Mutational analysis of a minibinder designed against a Desulfoluna acyl carrier protein

The target was acyl carrier protein from Desulfoluna: MTVLGKIQATLADILDVDAENIGTETYLFRDLDVESIDLLELAVSLSSEFNIDVNDDEVFLKTLRVYLSEPGDHITDTRAYLMEKYPYLTASRVDEILADQEGGPVLKVKDIADYVTWRSDAA

The starting design was an 87-residue minibinder: NELKEKALKALLKRILKFAKEVLEKMKENGDDGLSYSDIEELVDLMQSSGSEEEMEKIVDEKLPPHPDLKKIFRRLVKIFFRRKRRQ

This is the structural model for those sequences.
């Protein structure tokens, strides 16, 4: 089973939804309405399933939402900052996030898969 | 198994942090049926207990009859013992 397939199955089990309704572009918050305890369970499951040390702030983009929601934030190069902060995100994904933020939380299933892959390679 | 024990210890830290955040939200709403000490005791019992069923009974007996609180803690017990069993 692929990394993505394992993440889809894990999310389906945690949220009690059909895995076929979970794709790469599915938003965890906007589409699946995840709660904080779901994220805790997901972090635990990813650590176990992939034998990695999951950092909740990194994988769930928690600091990103706080940072982007502050009025008057004037970091000179927000794109470069986010790429440094979240090294598993591609430049293209960072650009997508910056264009998408007014729609609410931006975290997608593909970000989780990319995090897991990145963390597994770093091990 | 040193890796298993490290992972389980890290999980307990996550559970404790989450439970304290729940308690803070309850205090903001004027609900003060639990203390931080009560939370720490429940987490300590979870660590020392070999039985998910025993912990579910403790949660049901020790926590106030607030349905959201019991639901949350029953789920935290489930999360811990699922991880422990996979070790």
């Amino acid at each position: 089973m692929t990394v993505l397939g394992k993440i889809q199955a894990t999310l389906a089990d945690i949220l009690d939804v059909d895995a076929e309704n979970i794709g790469t572009e599915t938003y965890l918050f906007r589409d699946l309405d995840v709660e904080s305890i779901d994220l805790l369970e997901l972090a635990v499951s990813l650590s176990s399933e992939f034998n990695i040390d999951v950092n909740d702030d990194e994988v769930f983009l928690k600091t990103l939402r706080v940072y982007l929601s502050e009025p008057g934030d004037h970091i000179t190069d927000t794109r470069a900052y986010l790429m440094e902060k979240y090294p598993y995100l591609t430049a293209s994904r960072v650009d997508e996030i910056l264009a998408d933020q007014e729609g609410g939380p931006v975290l997608k299933v593909k970000d989780i898969a990319d995090y897991v892959t990145w963390r597994s390679d770093a091990a | 198994n040193e890796l298993k024990e490290k992972a389980l210890k890290a999980l307990l830290k996550r559970i404790l942090k989450f439970a304290k955040e729940v308690l803070e939200k309850m205090k903001e709403n004027g609900d003060d049926g639990l203390s931080y000490s009560d939370i720490e005791e429940l987490v300590d019992l979870m660590q020392s207990s070999g039985s998910e069923e025993e912990m579910e009974k403790i949660v049901d007996e020790k926590l106030p009859p607030h349905p959201d609180l019991k639901k949350i803690f029953r789920r935290l017990v489930k999360i811990f013992f699922r991880r422990k069993r996979r070790q």

All structures and binding outcomes described here were predicted from computer models of the interface, and none was measured.

The first variant combined the binder mutations Arg14Thr and Arg75Trp and ranked far worse than the starting design. Arg14, on helix 1, had lain against target Leu40, hydrogen-bonded to the Val54 backbone and formed a salt bridge with Asp56. Arg75, on helix 4, had touched target Ile37 and paired with Asp38 and Glu41. The variant could not be placed reliably, plausibly because both helices had lost a positive charge facing an acidic surface.

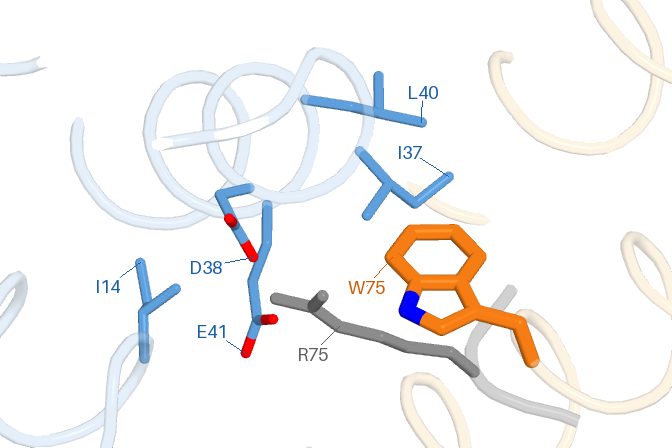
Arg75Trp is shown with target Ile14, Ile37, Asp38, Leu40 and Glu41, with the old side chain gray, the new one orange and target residues blue. The close-ups each come from a single predicted structure, whose polar contacts are dashed; the discussion ignores those that don't recur across predictions.

Ile79His, Arg82Glu and Arg86Leu, all on helix 4, together also ranked far worse. Ile79 had rested against target Glu41 and Arg82 had formed salt bridges with target Asp13 and Glu41, while Arg86 had no stable partner. No dependable binding mode emerged. A glutamate facing two acidic residues may have been repelled, although its effect was not isolated.

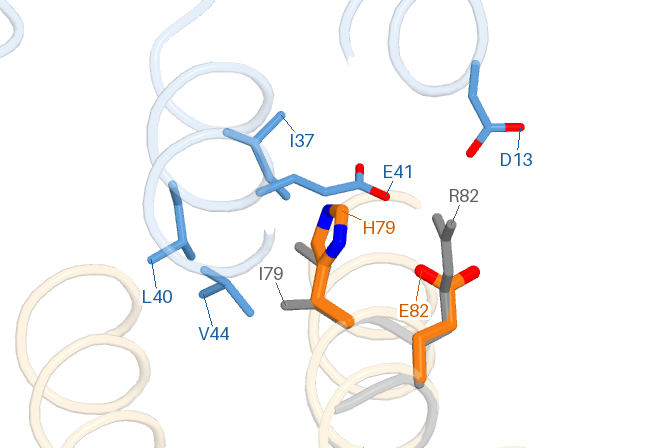
Ile79His and Arg82Glu are overlaid on the earlier pose near target Asp13, Glu41 and Val44.

Arg75Phe with Arg86Thr was expected to hurt binding greatly, and the binder's position was again uncertain. Of the two arginines, only Arg75 had made steady contacts, which suggested that losing its salt bridges to target Asp38 and Glu41, or introducing a bulky ring there, was costly.

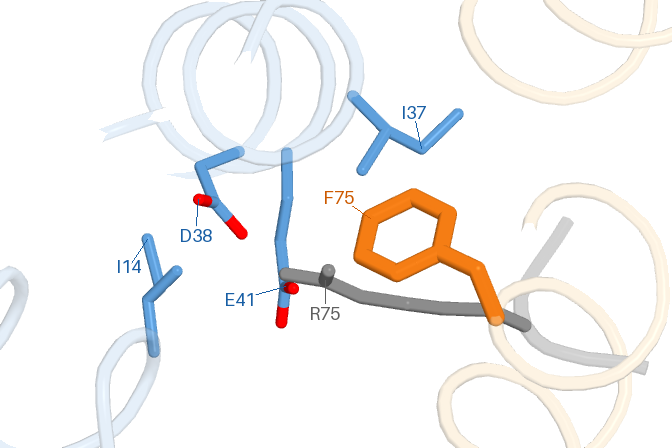
Arg75Phe is shown beside target Ile37, Asp38 and Glu41.

Lys62Arg with Arg83Phe ranked better, and this variant became the parent sequence, the base for subsequent mutations. Position 62, on helix 3, made no lasting target contact with either side chain. Arg83 had touched target Val44, whereas Phe83 covered both Val44 and Ser48. An aromatic ring probably suited the nonpolar valine better than a charged group did, though the two mutations were not tested separately.

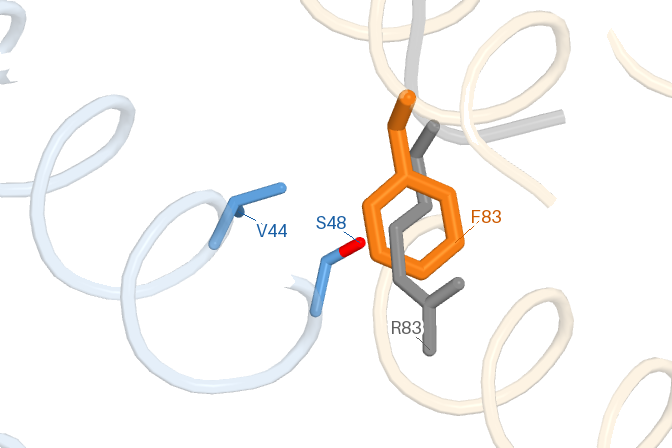
Arg83Phe is shown with target Val44 and Ser48.

Against this parent sequence, the combination of Arg14Thr, Ile79Met and Arg86His ranked worse. Thr14 still touched target Leu40 but lost the hydrogen bond to the Val54 backbone and the salt bridge with Asp56. Met79 reached target Leu40 as well as Glu41, and His86 gave up marginal contacts with target Asp13 and Ser45. The added packing apparently did not make up for the polar interactions that a short, neutral threonine failed to keep.

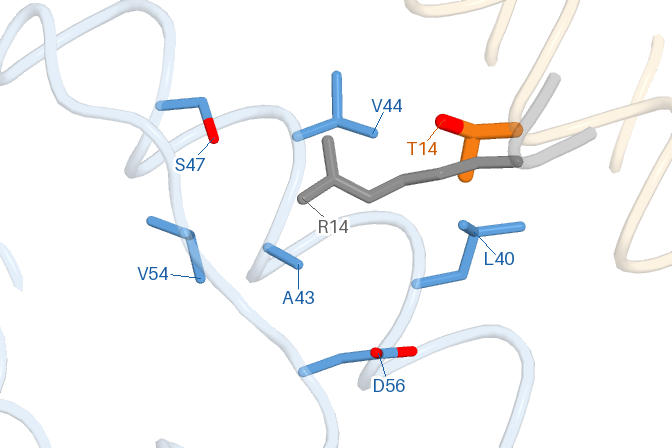
Arg14Thr is shown near target Leu40, Val54 and Asp56.

A variant carrying Arg75Glu and Arg82Met ranked far worse. The two arginines had between them paired with target Asp13, Asp38 and Glu41, and the variant had no well-defined placement. Removing both positive charges and adding a negative one probably left helix 4 poorly matched to this acidic patch.

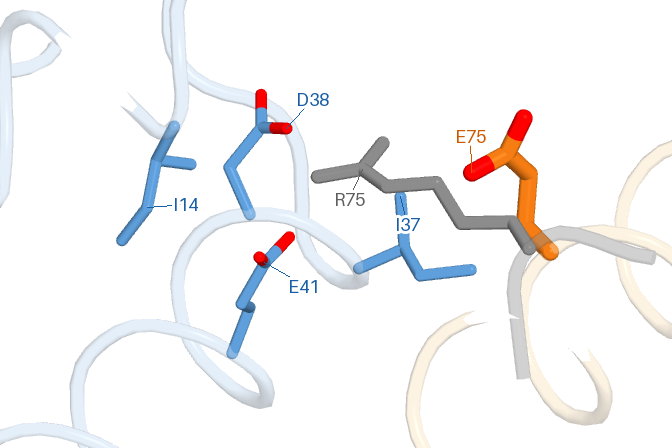
Arg75Glu is shown with target Ile37, Asp38 and Glu41.

Arg75Asn with Ile79Asn left the ranking essentially unchanged and was not adopted. Asn75 stayed against target Ile37 but lost both salt bridges, while Asn79 touched Ile37 and hydrogen-bonded to Glu41. Binder Ala10, Leu11 and Arg14 gained contacts with target Val44, Leu40 and Ala43, respectively, whereas binder Arg82 lost target Asp13 and binder Phe83 lost target Ser48. The charge at position 75 was thus dispensable in this setting, perhaps because the new hydrogen bond and helix 1 packing compensated.

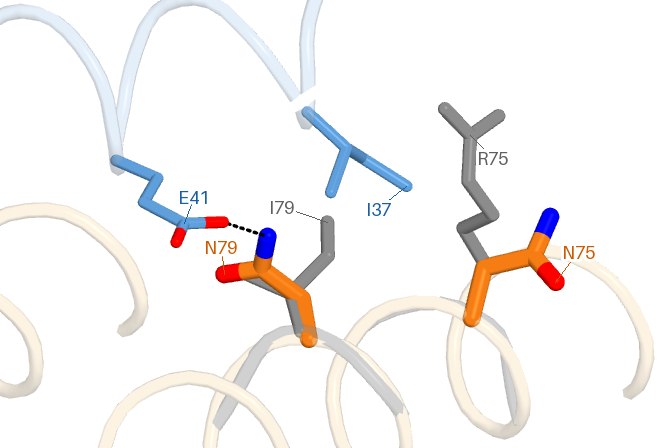
Arg75Asn and Ile79Asn are shown with target Ile37 and Glu41, with the old binder overlaid on the new pose.

Arg14Lys with Asn29Lys also ranked about the same, and the parent sequence was retained. Lys14 reproduced the arginine's contacts with target Leu40, Val54 and Asp56, and binder position 29 stayed out of the interface. Either long, positive side chain appeared to serve at position 14.

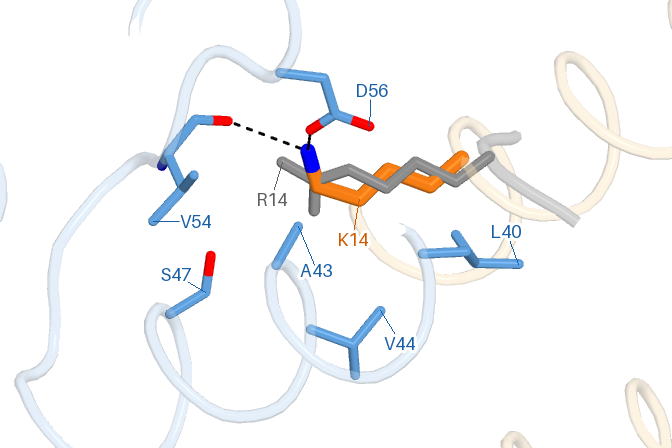
Arg14Lys is shown near target Leu40, Val54 and Asp56.

Together, Leu11Asp, Leu76Phe and Ile79His were expected to hurt severely. The original side chains had packed against target Val44, Ile37 and Glu41, respectively, and no reliable complex was obtained once they were replaced. An aspartate beside a nonpolar patch on an acidic protein was a plausible cause, but the two new rings may also have fitted poorly.

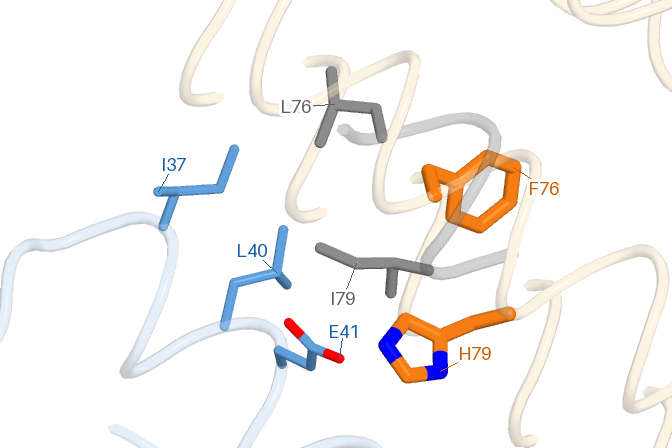
Leu76Phe and Ile79His are overlaid on the earlier pose near target Ile37, Leu40 and Glu41.

The helix 1 mutations Ala7Lys, Phe18Ile and Met26Phe jointly ranked better and were carried forward. Lys7 formed a salt bridge with target Asp53, where alanine had made no steady contact. Ile18 kept the phenylalanine's packing against target Ser36, Ile37 and Leu40, and binder position 26 remained outside the interface. The binder also shifted: its Leu11 moved from target Val44 to Leu40, and its Ile79 gained both of those residues. Binder Arg14 lost its hydrogen bond to target Val54, and binder Arg82 its salt bridge with target Asp13. The new charge pair and the rearranged nonpolar packing may both have contributed.

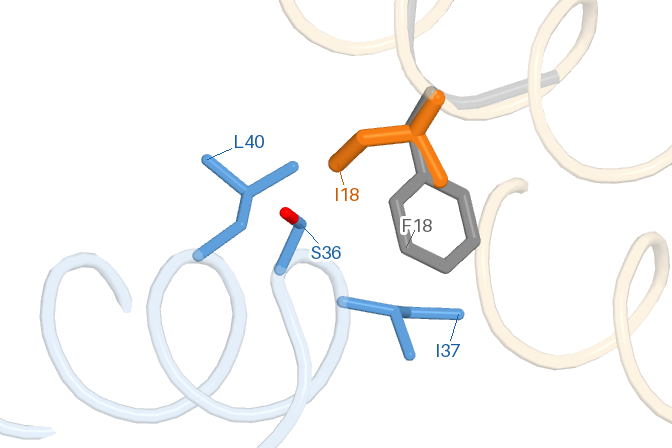
Phe18Ile is shown with target Ser36, Ile37 and Leu40, with the old binder overlaid on the new pose.

Ile72Leu with Ile79Pro ranked far worse than the updated parent sequence. Ile72 had only grazed target Ile37, but Ile79 had spanned target Leu40, Glu41 and Val44. Proline lacks the backbone amide hydrogen that a helix needs, so distortion of helix 4 was a likely reason why the variant found no convincing placement.

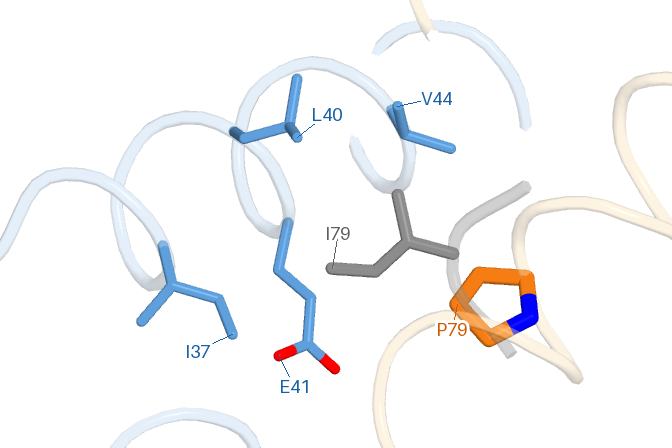
Ile79Pro is overlaid on the earlier pose near target Leu40, Glu41 and Val44.

A large drop in rank also followed Ile18Val with Glu21Arg. Ile18 had covered target Ser36, Ile37 and Leu40, and Glu21 had made only slight contact with target Ser36. The smaller valine may have underfilled this site, but the model was too uncertain to show this, and the charge reversal could also have mattered.

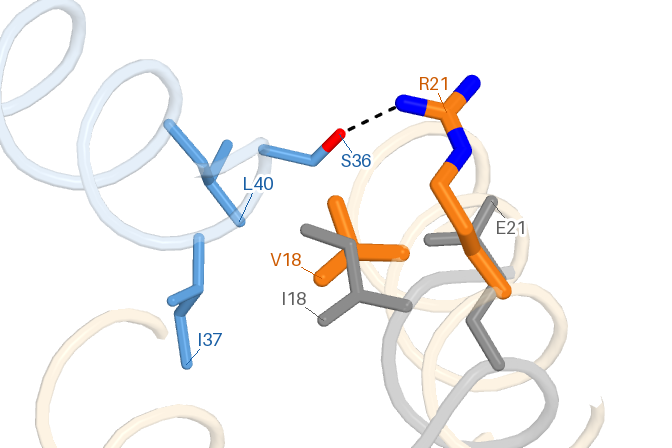
Ile18Val and Glu21Arg are shown with target Ser36, Ile37 and Leu40.

The variant with Ile72Val, Arg75Gln and Arg82Thr ranked far worse. None of the new side chains held a steady contact. The packing of Arg75 against target Ile37 and its salt bridges with Asp38 and Glu41 were gone, as were the packing of Arg82 against target Val44 and Ser45 and its hydrogen bond to Ser45. The binder moved, and its Leu11, Phe83 and Arg86 lost contacts with target Leu40, Val44 and Ile52, respectively. Shortening several helix 4 side chains seemed to have loosened the wider interface.

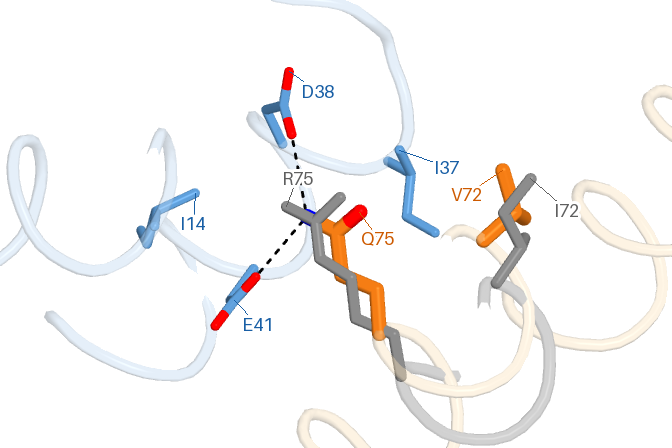
Arg75Gln and Ile72Val are shown near target Ile37, Asp38 and Glu41.

Arg14Lys with Arg82Leu was expected to help and became the new parent sequence. Lys14 kept the salt bridge with target Asp56 and added packing against Leu40. Leu82 lost the hydrogen bond to target Ser45 but still lay against Val44 and Ser45. Because an earlier variant containing Arg14Lys had been neutral, a better nonpolar match between leucine and target Val44 was a reasonable explanation. The pose had since shifted, however, so the lysine may also have helped.

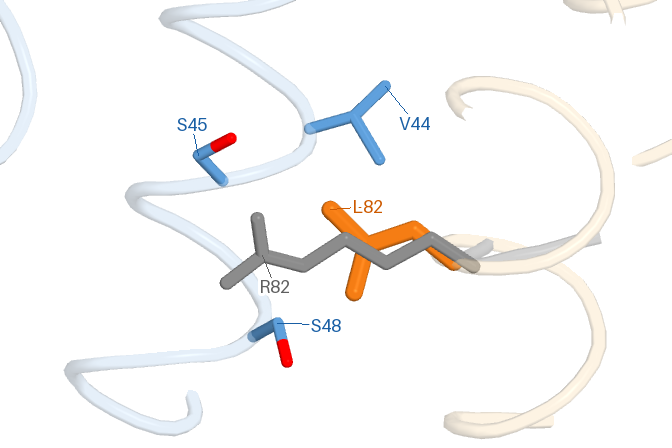
Arg82Leu is shown with target Val44, Ser45 and Ser48.

Glu2Pro, Glu53Lys and Ile72Val together made no appreciable difference and were not kept. Binder positions 2 and 53 had no stable target partners before or after, and Val72 brushed target Ile37 as lightly as isoleucine had.

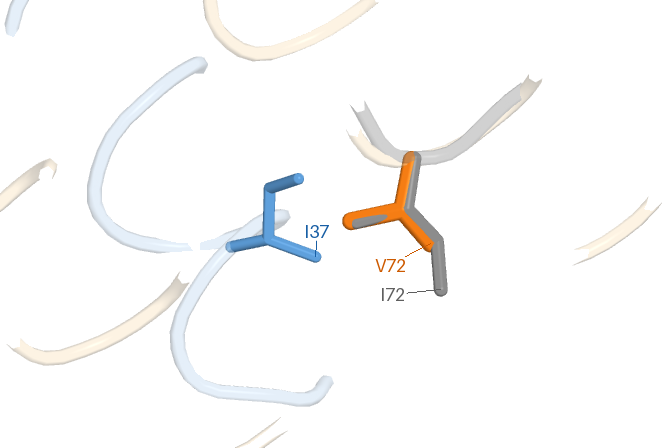
Ile72Val is shown beside target Ile37.

The ranking likewise held level with Lys6Ala, Lys17Asp and Arg86Ser, so the parent sequence stood. Neither lysine had engaged the target. Arg86, however, had by now formed hydrogen bonds to the backbones of target Ser47 and Ile52, packing against Ser47 and Ser48, and a salt bridge with Asp53. Ser86 retained only the contact with target Ser48. The contacts did not explain why this loss was tolerated.

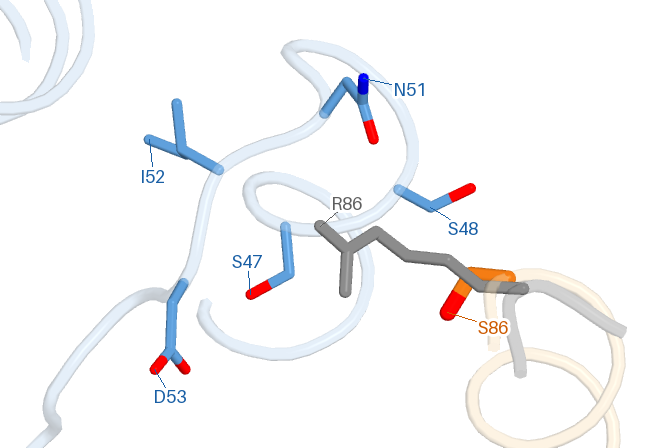
Arg86Ser is shown with target Ser47, Ser48, Ile52 and Asp53.

Glu28Ala with Ile72Val was expected neither to help nor to hurt and was not carried forward. Binder position 28 made no steady contact with either side chain, and Val72 again only skimmed target Ile37, consistent with a peripheral role.

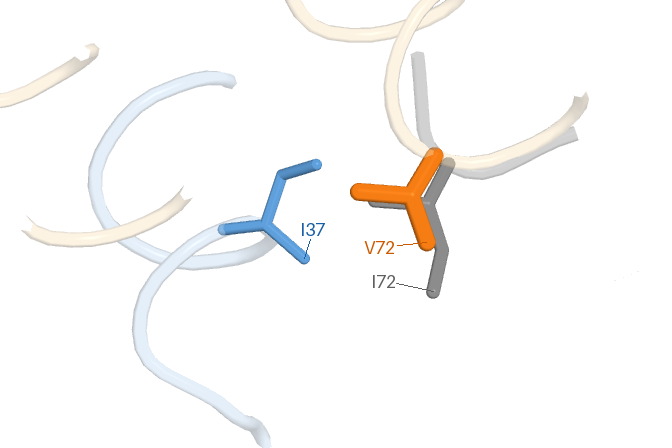
Target Ile37 is shown with the binder mutation Ile72Val.

Ile15Leu with Arg75Ala ranked far worse. Ile15 had scarcely reached target Leu40, whereas Arg75 had engaged target Ile37, Asp38 and Glu41. The variant could not be positioned with confidence. Alanine offered neither charge nor much packing surface, making it the likelier cause, although an effect of Leu15 could not be excluded.

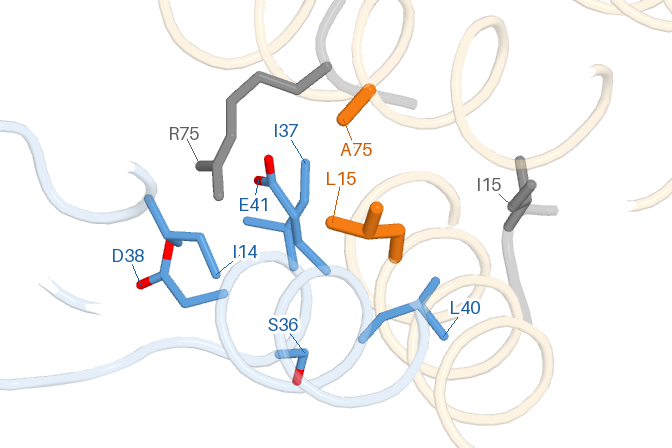
Arg75Ala and Ile15Leu are overlaid on the earlier pose near target Ile37, Asp38, Leu40 and Glu41.

The best design carried Ala7Lys, Arg14Lys, Phe18Ile, Met26Phe, Lys62Arg, Arg82Leu and Arg83Phe. It ranked far better than the starting design, and its interface was predicted with confidence. Its sequence was: NELKEKKLKALLKKILKIAKEVLEKFKENGDDGLSYSDIEELVDLMQSSGSEEEMEKIVDERLPPHPDLKKIFRRLVKIFFLFKRRQ

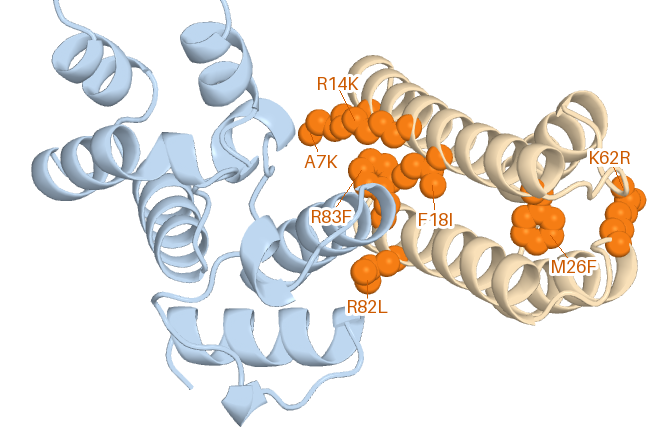
The final complex is shown with the target pale blue, the binder pale orange and side chains that differ from the start as orange spheres.

Overall, the predictions favored a binder whose helices 1 and 4 covered target Ile37, Leu40 and Val44 with nonpolar side chains and met the surrounding acidic residues with positive ones. Binder Leu11, Ile18, Leu76, Ile79 and Leu82 supplied the aliphatic packing. Binder Lys7 paired with target Asp53, a lysine or arginine at position 14 with target Asp56, binder Arg75 with target Asp38 and Glu41, and binder Lys78 with target Glu41. Binder Arg86 made extensive contacts but appeared replaceable by serine, and Phe83, although introduced in an improved variant, was not among the final interface residues.

The predictions disfavored variants that placed acidic residues at binder positions 11, 75 or 82, proline or histidine at 79, threonine at 14 or valine at 18, although each was tested only alongside other mutations. They also favored keeping Arg75: every variant that replaced it ranked far worse except the one with asparagine at both 75 and 79, which preserved a polar link to target Glu41.